A tyrosine on a β-strand, next in sequence to an arginine, sits at the centre of this binding site. The target is an HNH nuclease domain-containing protein from Corynebacterium, and the binder is a nanobody.

Target sequence: MIIFKEIPGYSRYEVSNKGQVRRKEDGSLLEGGLSSQGYPKVKLTNEDGDRKDENVHVLEARAFYGVVPGGYVTHLNGNKTDNRLGNLRYVVSDPVQAQRAFQRALRERRPRAVRHGDGL

Starting nanobody: QVQLAESGGGLVQPGGSLRLSCSASGGTSGISIMGWYRQAPGKQRELVASIDLIFGDITNYADSVKGRFTISRDNVEKRVYLEMNNLKPEDTAVYYCNADIGPFVYWGQGTQVTVSS

Structure prediction before any mutation:
């Protein structure tokens, strides 16, 4: 099932759990080719009006897993174009500390009524 | 910080056996899955075996290794083993241990396994 979420810092755009990027306004998909390192990329306009090149897998991880300061996003199978969400992970220098920050951020984003693991 | 230490790689003849070990140390609370990936030169890194440390030691294997490789874990420590039997030349690769902590993963440095006559 394809699910879209708003991209943090790019409120006019969404990214799917399969690495598709679309405009919220009309649902049109963006295509941007590959970065010099071989990652799918798109050019987006941020909330300050700046045009920026962004790697899709990074946007996807931020949208679905949350923003992790200092986090580097990797592909588990090493295939840089395989942007299925289950293939993406954050790599950080201190995974335990990053996990604590991640869990705190999730708690702050939850609706009050769903504190008992109902985030299904 | 989490540190992964792999051991047990080496040179072995076809049909032989090796046992890889990977231990996690440091802040290991929250590790939910540990596993082994491998990468041969010019090939994509692929899952070999994984074990879910939270839900009853559920295992998963690549089709190419089923029946020959067994992943297991230590009951006391965050340590996993990959027992590799009936090794074939196509099993030659660098084997990487990893540990999955929520949306985070940590990788070991890798250990070389070479199957050659």

All structures and binding outcomes here are computational predictions, not measurements. Numbering runs sequentially along each chain, without an antibody scheme.

The tyrosine is target Y90, and its neighbour is R89. The nanobody's third binding loop, CDR3, lies along their strand, with P103 and V105 hydrogen bonding to Y90 backbone to backbone. From the nanobody framework, Y37 rests on target L76, Q44 touches N79, and R45 hydrogen bonds to the backbone of H75. Each step makes one mutation in the reference, the best design so far.

## Step 1: P103F

Against the target, P103F makes for a worse predicted binder. In CDR3, proline touches target Y65 and F102 while bonding to the Y90 backbone. The phenylalanine variant has no reliable pose, perhaps because the loop depends on proline's compact, rigid ring.

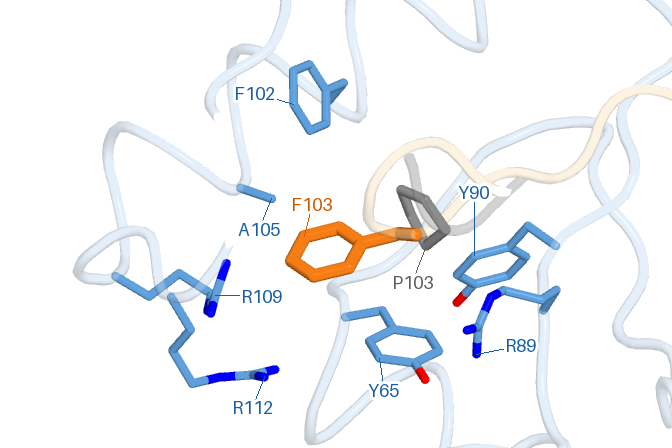
P103F near target Y65, Y90 and F102, with the old side chain gray, the new one orange and target residues blue. Throughout, dashed lines are the polar contacts of just the one model drawn; the text goes by what most predictions agree on, which may be fewer bonds.

## Step 2: D100E

With D100E in place, the binder is predicted to outperform the reference. Aspartate at this CDR3 position lies against target R89 and forms a salt bridge with it. Glutamate keeps the bridge without the close packing, and its extra methylene may let the charges meet more comfortably. D100E is carried forward.

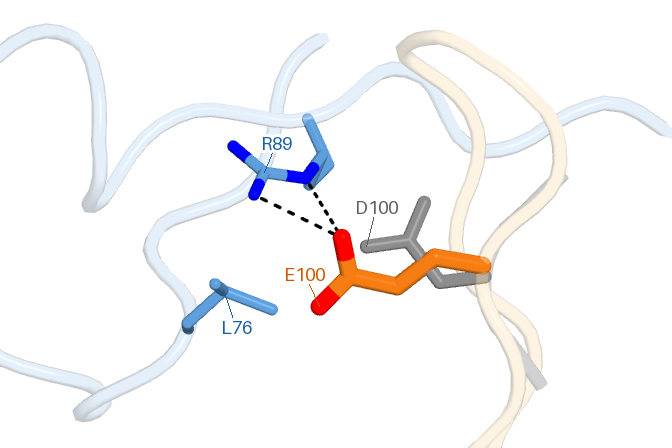
D100E beside target L76 and R89.

## Step 3: V105D

Engineered into the reference, V105D greatly loosens predicted binding. Valine nestles against target L76 and R89 while its backbone pairs with Y90. Aspartate yields no dependable pose. Although an arginine is nearby, a charge is probably costly against leucine, and aspartate suits strand geometry poorly.

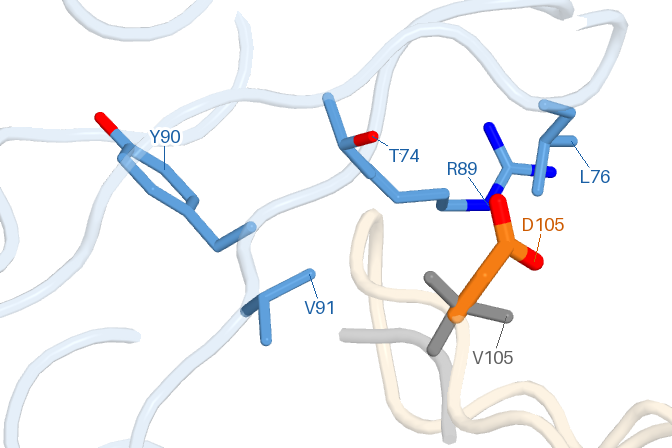
V105D overlaid on the earlier pose, near target L76, R89 and Y90.

## Step 4: F104Y

Relative to the reference, F104Y makes the predicted interaction weaker. Binder F104 lies among target V68, Y90, A98, Q99 and F102, a largely nonpolar group. Tyrosine adds only a hydroxyl, yet the pose becomes uncertain, suggesting that a polar tip is unwelcome here.

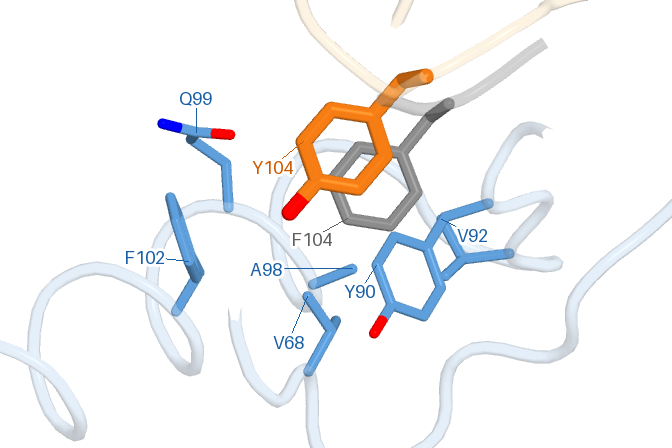
F104Y among target V68, Y90, A98, Q99 and F102.

## Step 5: P103E

Under P103E, predicted binding is much worse. Proline sits against the aromatic rings of target Y65, Y90 and F102, whereas the glutamate variant cannot be placed with confidence. Both replacements give up proline's backbone constraint, and this one may also pay for bringing a charge among those rings.

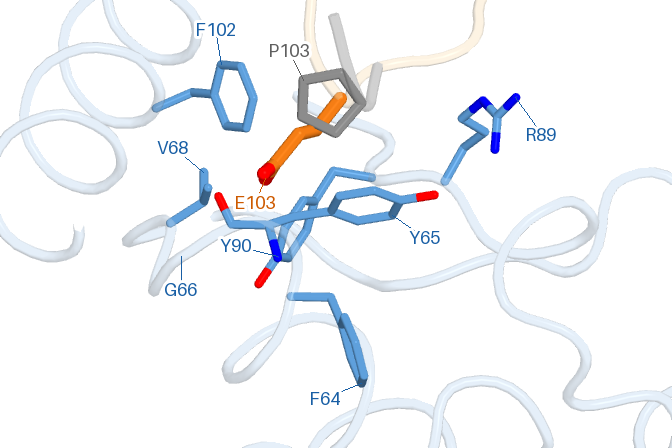
P103E overlaid on the earlier pose, near target Y65, Y90 and F102.

## Step 6: E100W

E100W makes for a far worse binder in the prediction. Glutamate's salt bridge to target R89 is lost, and no trustworthy pose remains. Tryptophan can stack on arginine in other settings, but here it apparently cannot stand in for a negative charge.

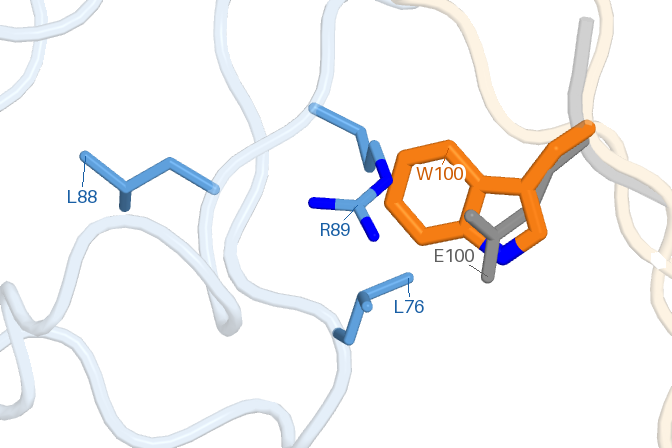
E100W overlaid on the earlier pose, beside target L76, L88 and R89.

## Step 7: V105L

With V105L in place, the binder is expected to fall well short of the reference. Leucine is nonpolar like valine, but the fit against target L76 and R89 gives way to an unresolved pose. Together with V105D, this suggests that the position needs valine's small, β-branched shape, which favors an extended backbone.

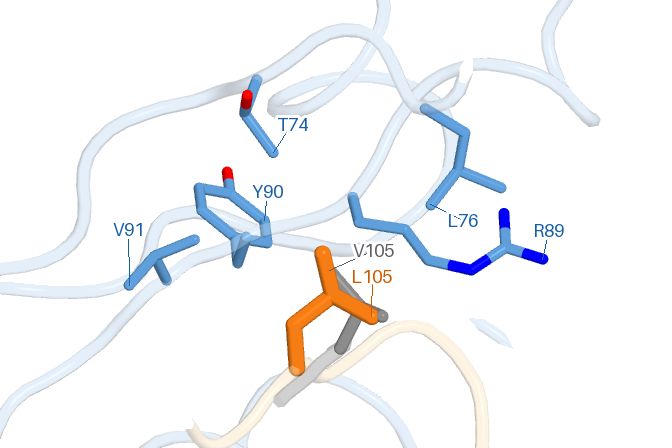
V105L near target L76, R89 and Y90.

## Step 8: F104L

Introduced into the reference, F104L roughly preserves predicted binding. Leucine keeps contact with target Y90 and A98 but loses V68, Q99 and F102. Elsewhere, binder Q1 now touches target P95 and E100 settles against R89, which may offset the losses. An aromatic ring seems dispensable here, but with no clear gain the reference keeps F104.

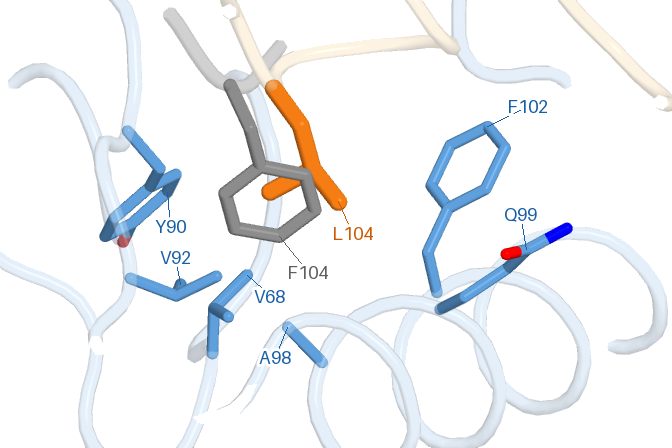
F104L among target V68, Y90, A98, Q99 and F102.

## Step 9: Y106D

Compared with the reference, Y106D makes the modelled interaction much weaker. At the end of CDR3, tyrosine rests on target P95, a common pairing of aromatic and proline rings. Aspartate offers no such surface and leaves the pose in doubt. Tyrosine may also support the loop itself, and this mutation cannot separate the two roles.

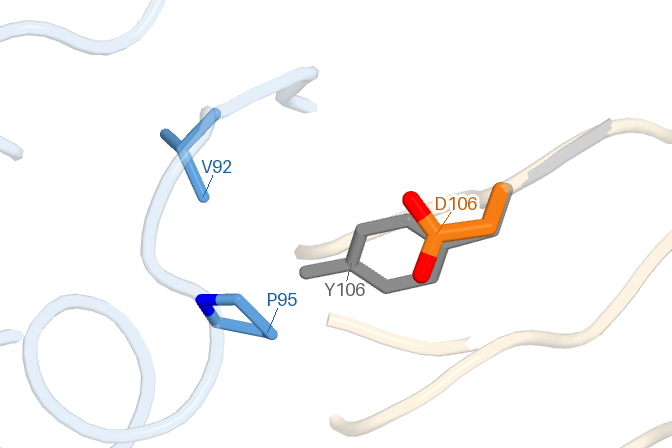
Y106D overlaid on the earlier pose, near target V92 and P95.

## Step 10: G102F

Under G102F, predicted binding is better. Glycine at this CDR3 position only grazes target R89, whereas phenylalanine lies against both R89 and the helix residue Y65. The gain plausibly comes from covering surface that glycine leaves bare. G102F joins D100E in the reference.

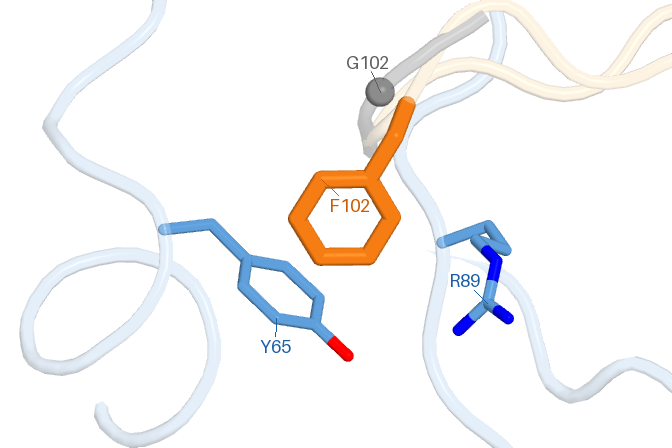
G102F beside target Y65 and R89, with the old binder overlaid on the new pose.

## Step 11: E100D

Against the target, E100D makes for a worse computed binder. Both acids touch target R89 and form the salt bridge, so the contacts alone do not explain the difference. The result agrees with step 2, however: glutamate is preferred with either glycine or phenylalanine at binder position 102.

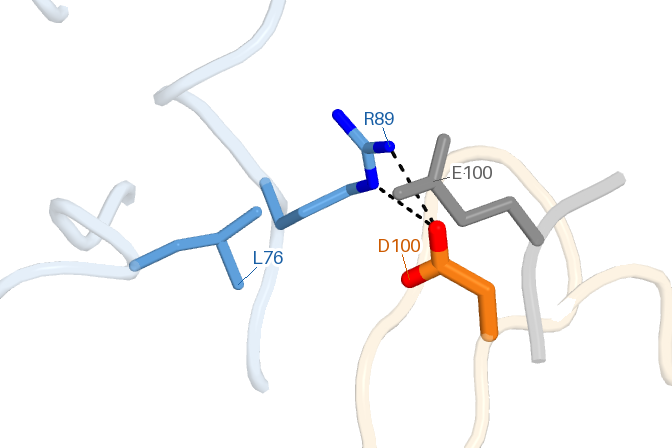
E100D beside target L76 and R89.

## Step 12: E100K

With E100K in place, the binder is predicted to underperform the reference by a wide margin. Lysine puts a positive charge where glutamate pairs with target R89, and no credible pose emerges. Attraction has presumably turned into repulsion.

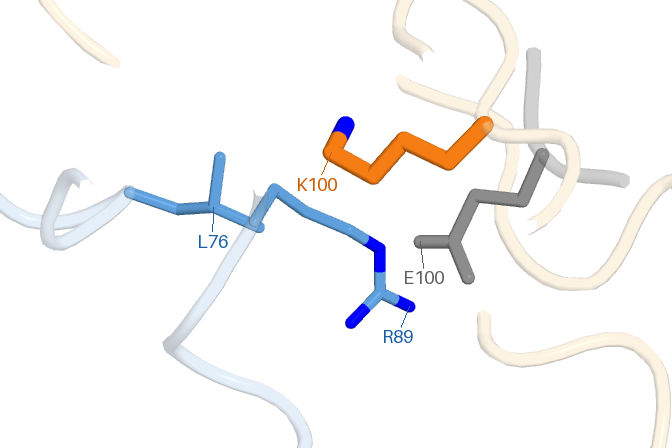
E100K beside target L76 and R89.

## Step 13: F104Y

Engineered into the current reference, which carries G102F, F104Y sharply loosens predicted binding. Phenylalanine here touches target V68, Y90 and V92, and tyrosine touches the same residues. The contacts therefore give no explanation, although the cost of shielding a hydroxyl from water would fit both this result and step 4.

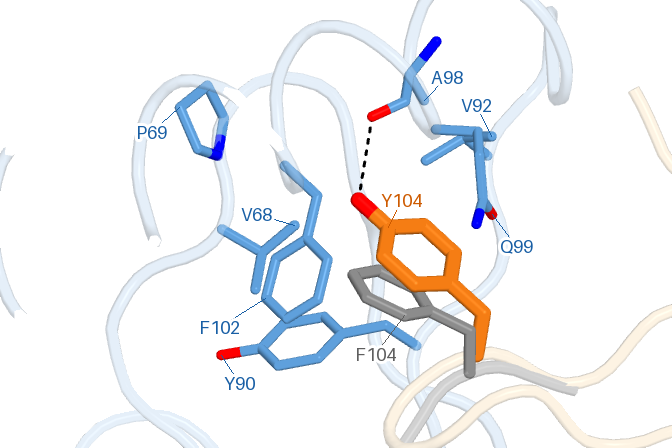
F104Y near target V68, Y90 and V92, with the old binder overlaid on the new pose.

## Step 14: N98G

Relative to the reference, N98G makes the predicted interaction far weaker. Asparagine, at the base of CDR3, only brushes target L76, yet the glycine variant has no reliable pose. So slight a contact hardly accounts for the loss. More likely, asparagine helps organize the loop and glycine leaves it too flexible.

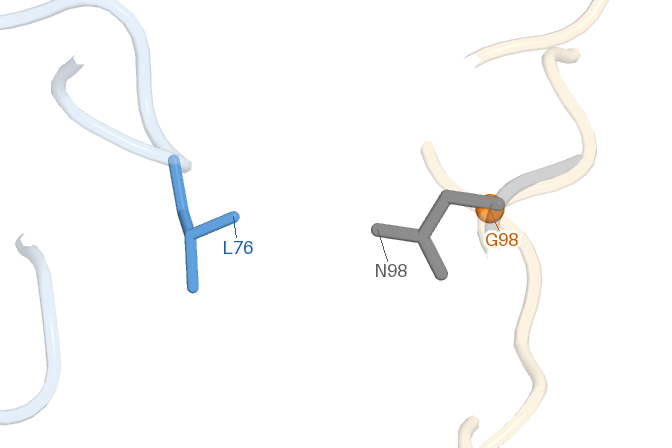
N98G overlaid on the earlier pose, near target L76.

## Step 15: E100V

Under E100V, binding is expected to be much worse. Glutamate both lies against target R89 and balances its charge. Valine is short and neutral, cannot form the salt bridge, and leaves the binder's placement uncertain.

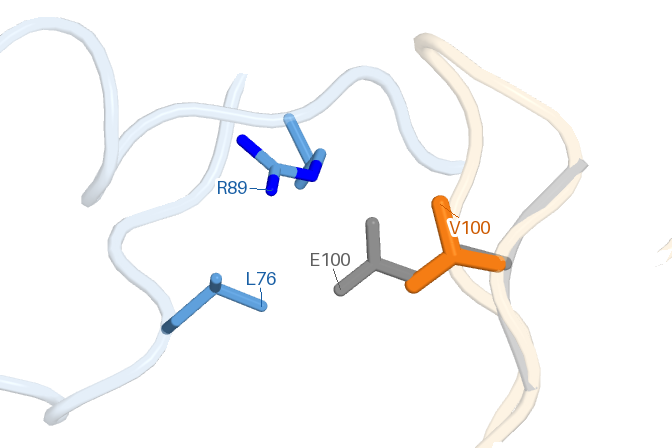
E100V overlaid on the earlier pose, beside target L76 and R89.

## Step 16: E100L

E100L makes for a far worse predicted binder. Leucine comes closer to glutamate's size than valine does, but it too gives no dependable pose in place of the pairing with target R89. Every non-acidic residue tried here fares badly, which points to charge as the main requirement.

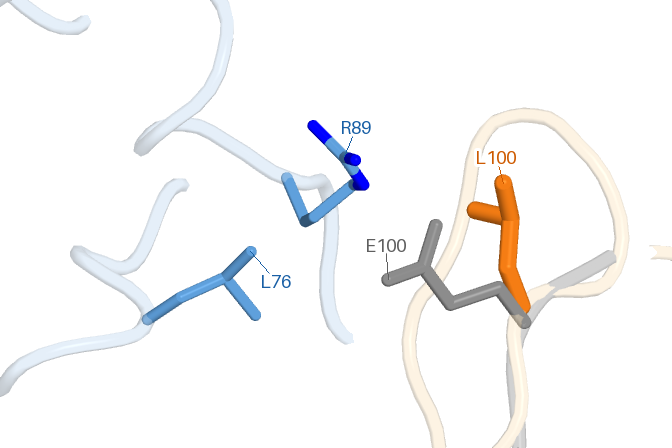
E100L overlaid on the earlier pose, beside target L76 and R89.

## Step 17: F104N

With F104N in place, the binder falls far behind the reference in the prediction. Phenylalanine's packing on target V68, Y90 and V92 is replaced by an uncertain pose. Asparagine resembles the tolerated leucine in size, so its polar amide is the likelier problem.

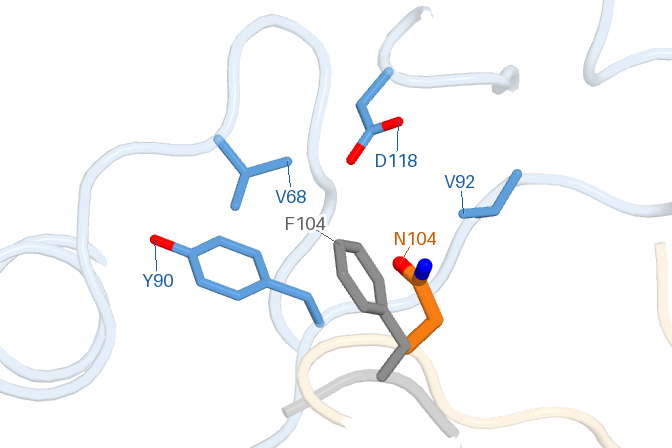
F104N overlaid on the earlier pose, near target V68, Y90 and V92.

## Step 18: F102I

Built into the reference, F102I leaves predicted binding about the same. Isoleucine stays against target R89 but loses phenylalanine's contact with Y65. This suggests that the benefit over glycine comes from nonpolar bulk beside R89, without needing an aromatic ring. The reference keeps binder F102.

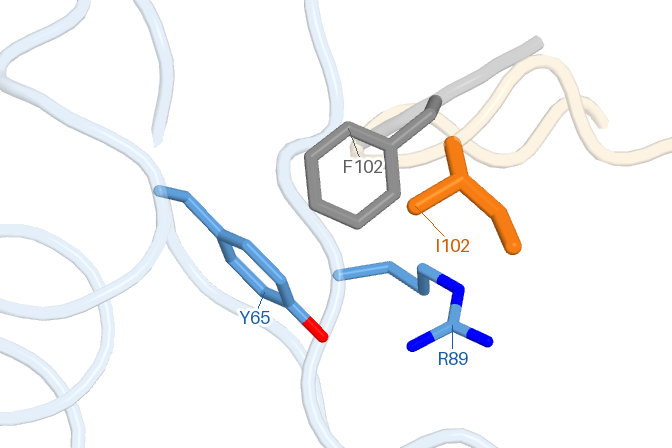
F102I beside target Y65 and R89.

## Step 19: F104V

Relative to the reference, F104V makes the predicted interaction much stronger. Valine keeps contact with target V68 and Y90 and gives up V92, while the binder's pose shifts. The contacts alone do not explain the gain. A compact, β-branched side chain may favor the extended backbone between P103 and V105 and let the loop seat better, while keeping the patch nonpolar. F104V is carried forward.

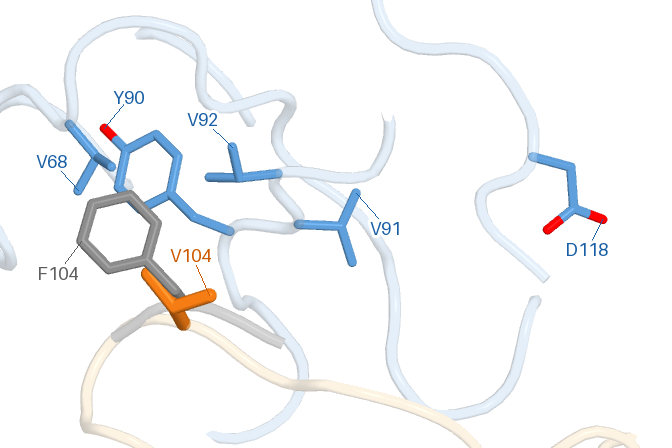
F104V near target V68, Y90 and V92.

## The resulting design

The best design is D100E/G102F/F104V, predicted to bind far better than the starting nanobody and with a confidently modelled interface.

Final sequence: QVQLAESGGGLVQPGGSLRLSCSASGGTSGISIMGWYRQAPGKQRELVASIDLIFGDITNYADSVKGRFTISRDNVEKRVYLEMNNLKPEDTAVYYCNAEIFPVVYWGQGTQVTVSS

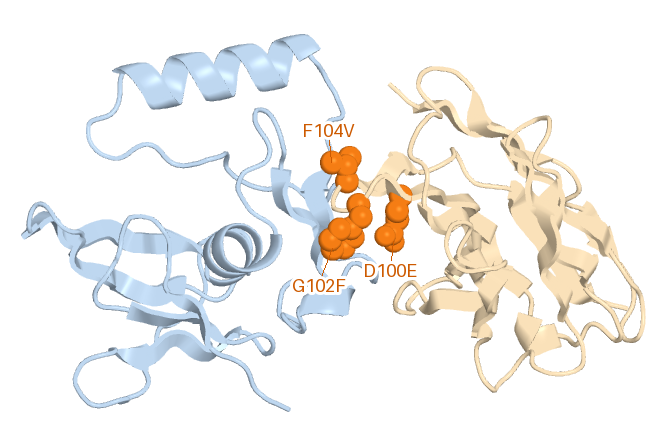
The final complex, with the target pale blue, the binder pale orange and the side chains that differ from the start shown as orange spheres.

## What this target wants from a binder

The predictions favor a CDR3 that pairs with the backbone of target Y90 through binder positions 103 and 105. Proline at 103, against Y65 and Y90, and valine at 105, against L76 and R89, are preferred to the larger or acidic replacements tried.

Around target R89, the predictions favor an acid at binder position 100, glutamate over aspartate, and a sizeable nonpolar residue at 102, where phenylalanine and isoleucine perform similarly. Position 104, facing target V68 and Y90, does best with a small nonpolar valine, while phenylalanine and leucine are tolerated.

The framework completes the final modelled interface, although none of its residues is tested by mutation. Binder Y37 and W107 rest on target L76, Q44 hydrogen bonds to N79, and R45 bonds to the backbone from H75 to N77.

The changes to avoid, by these predictions, are a neutral or positive residue at binder position 100, a polar group at 104, and glycine or aspartate in place of N98 or Y106, respectively. Those two residues appear to matter despite having little direct contact with the target.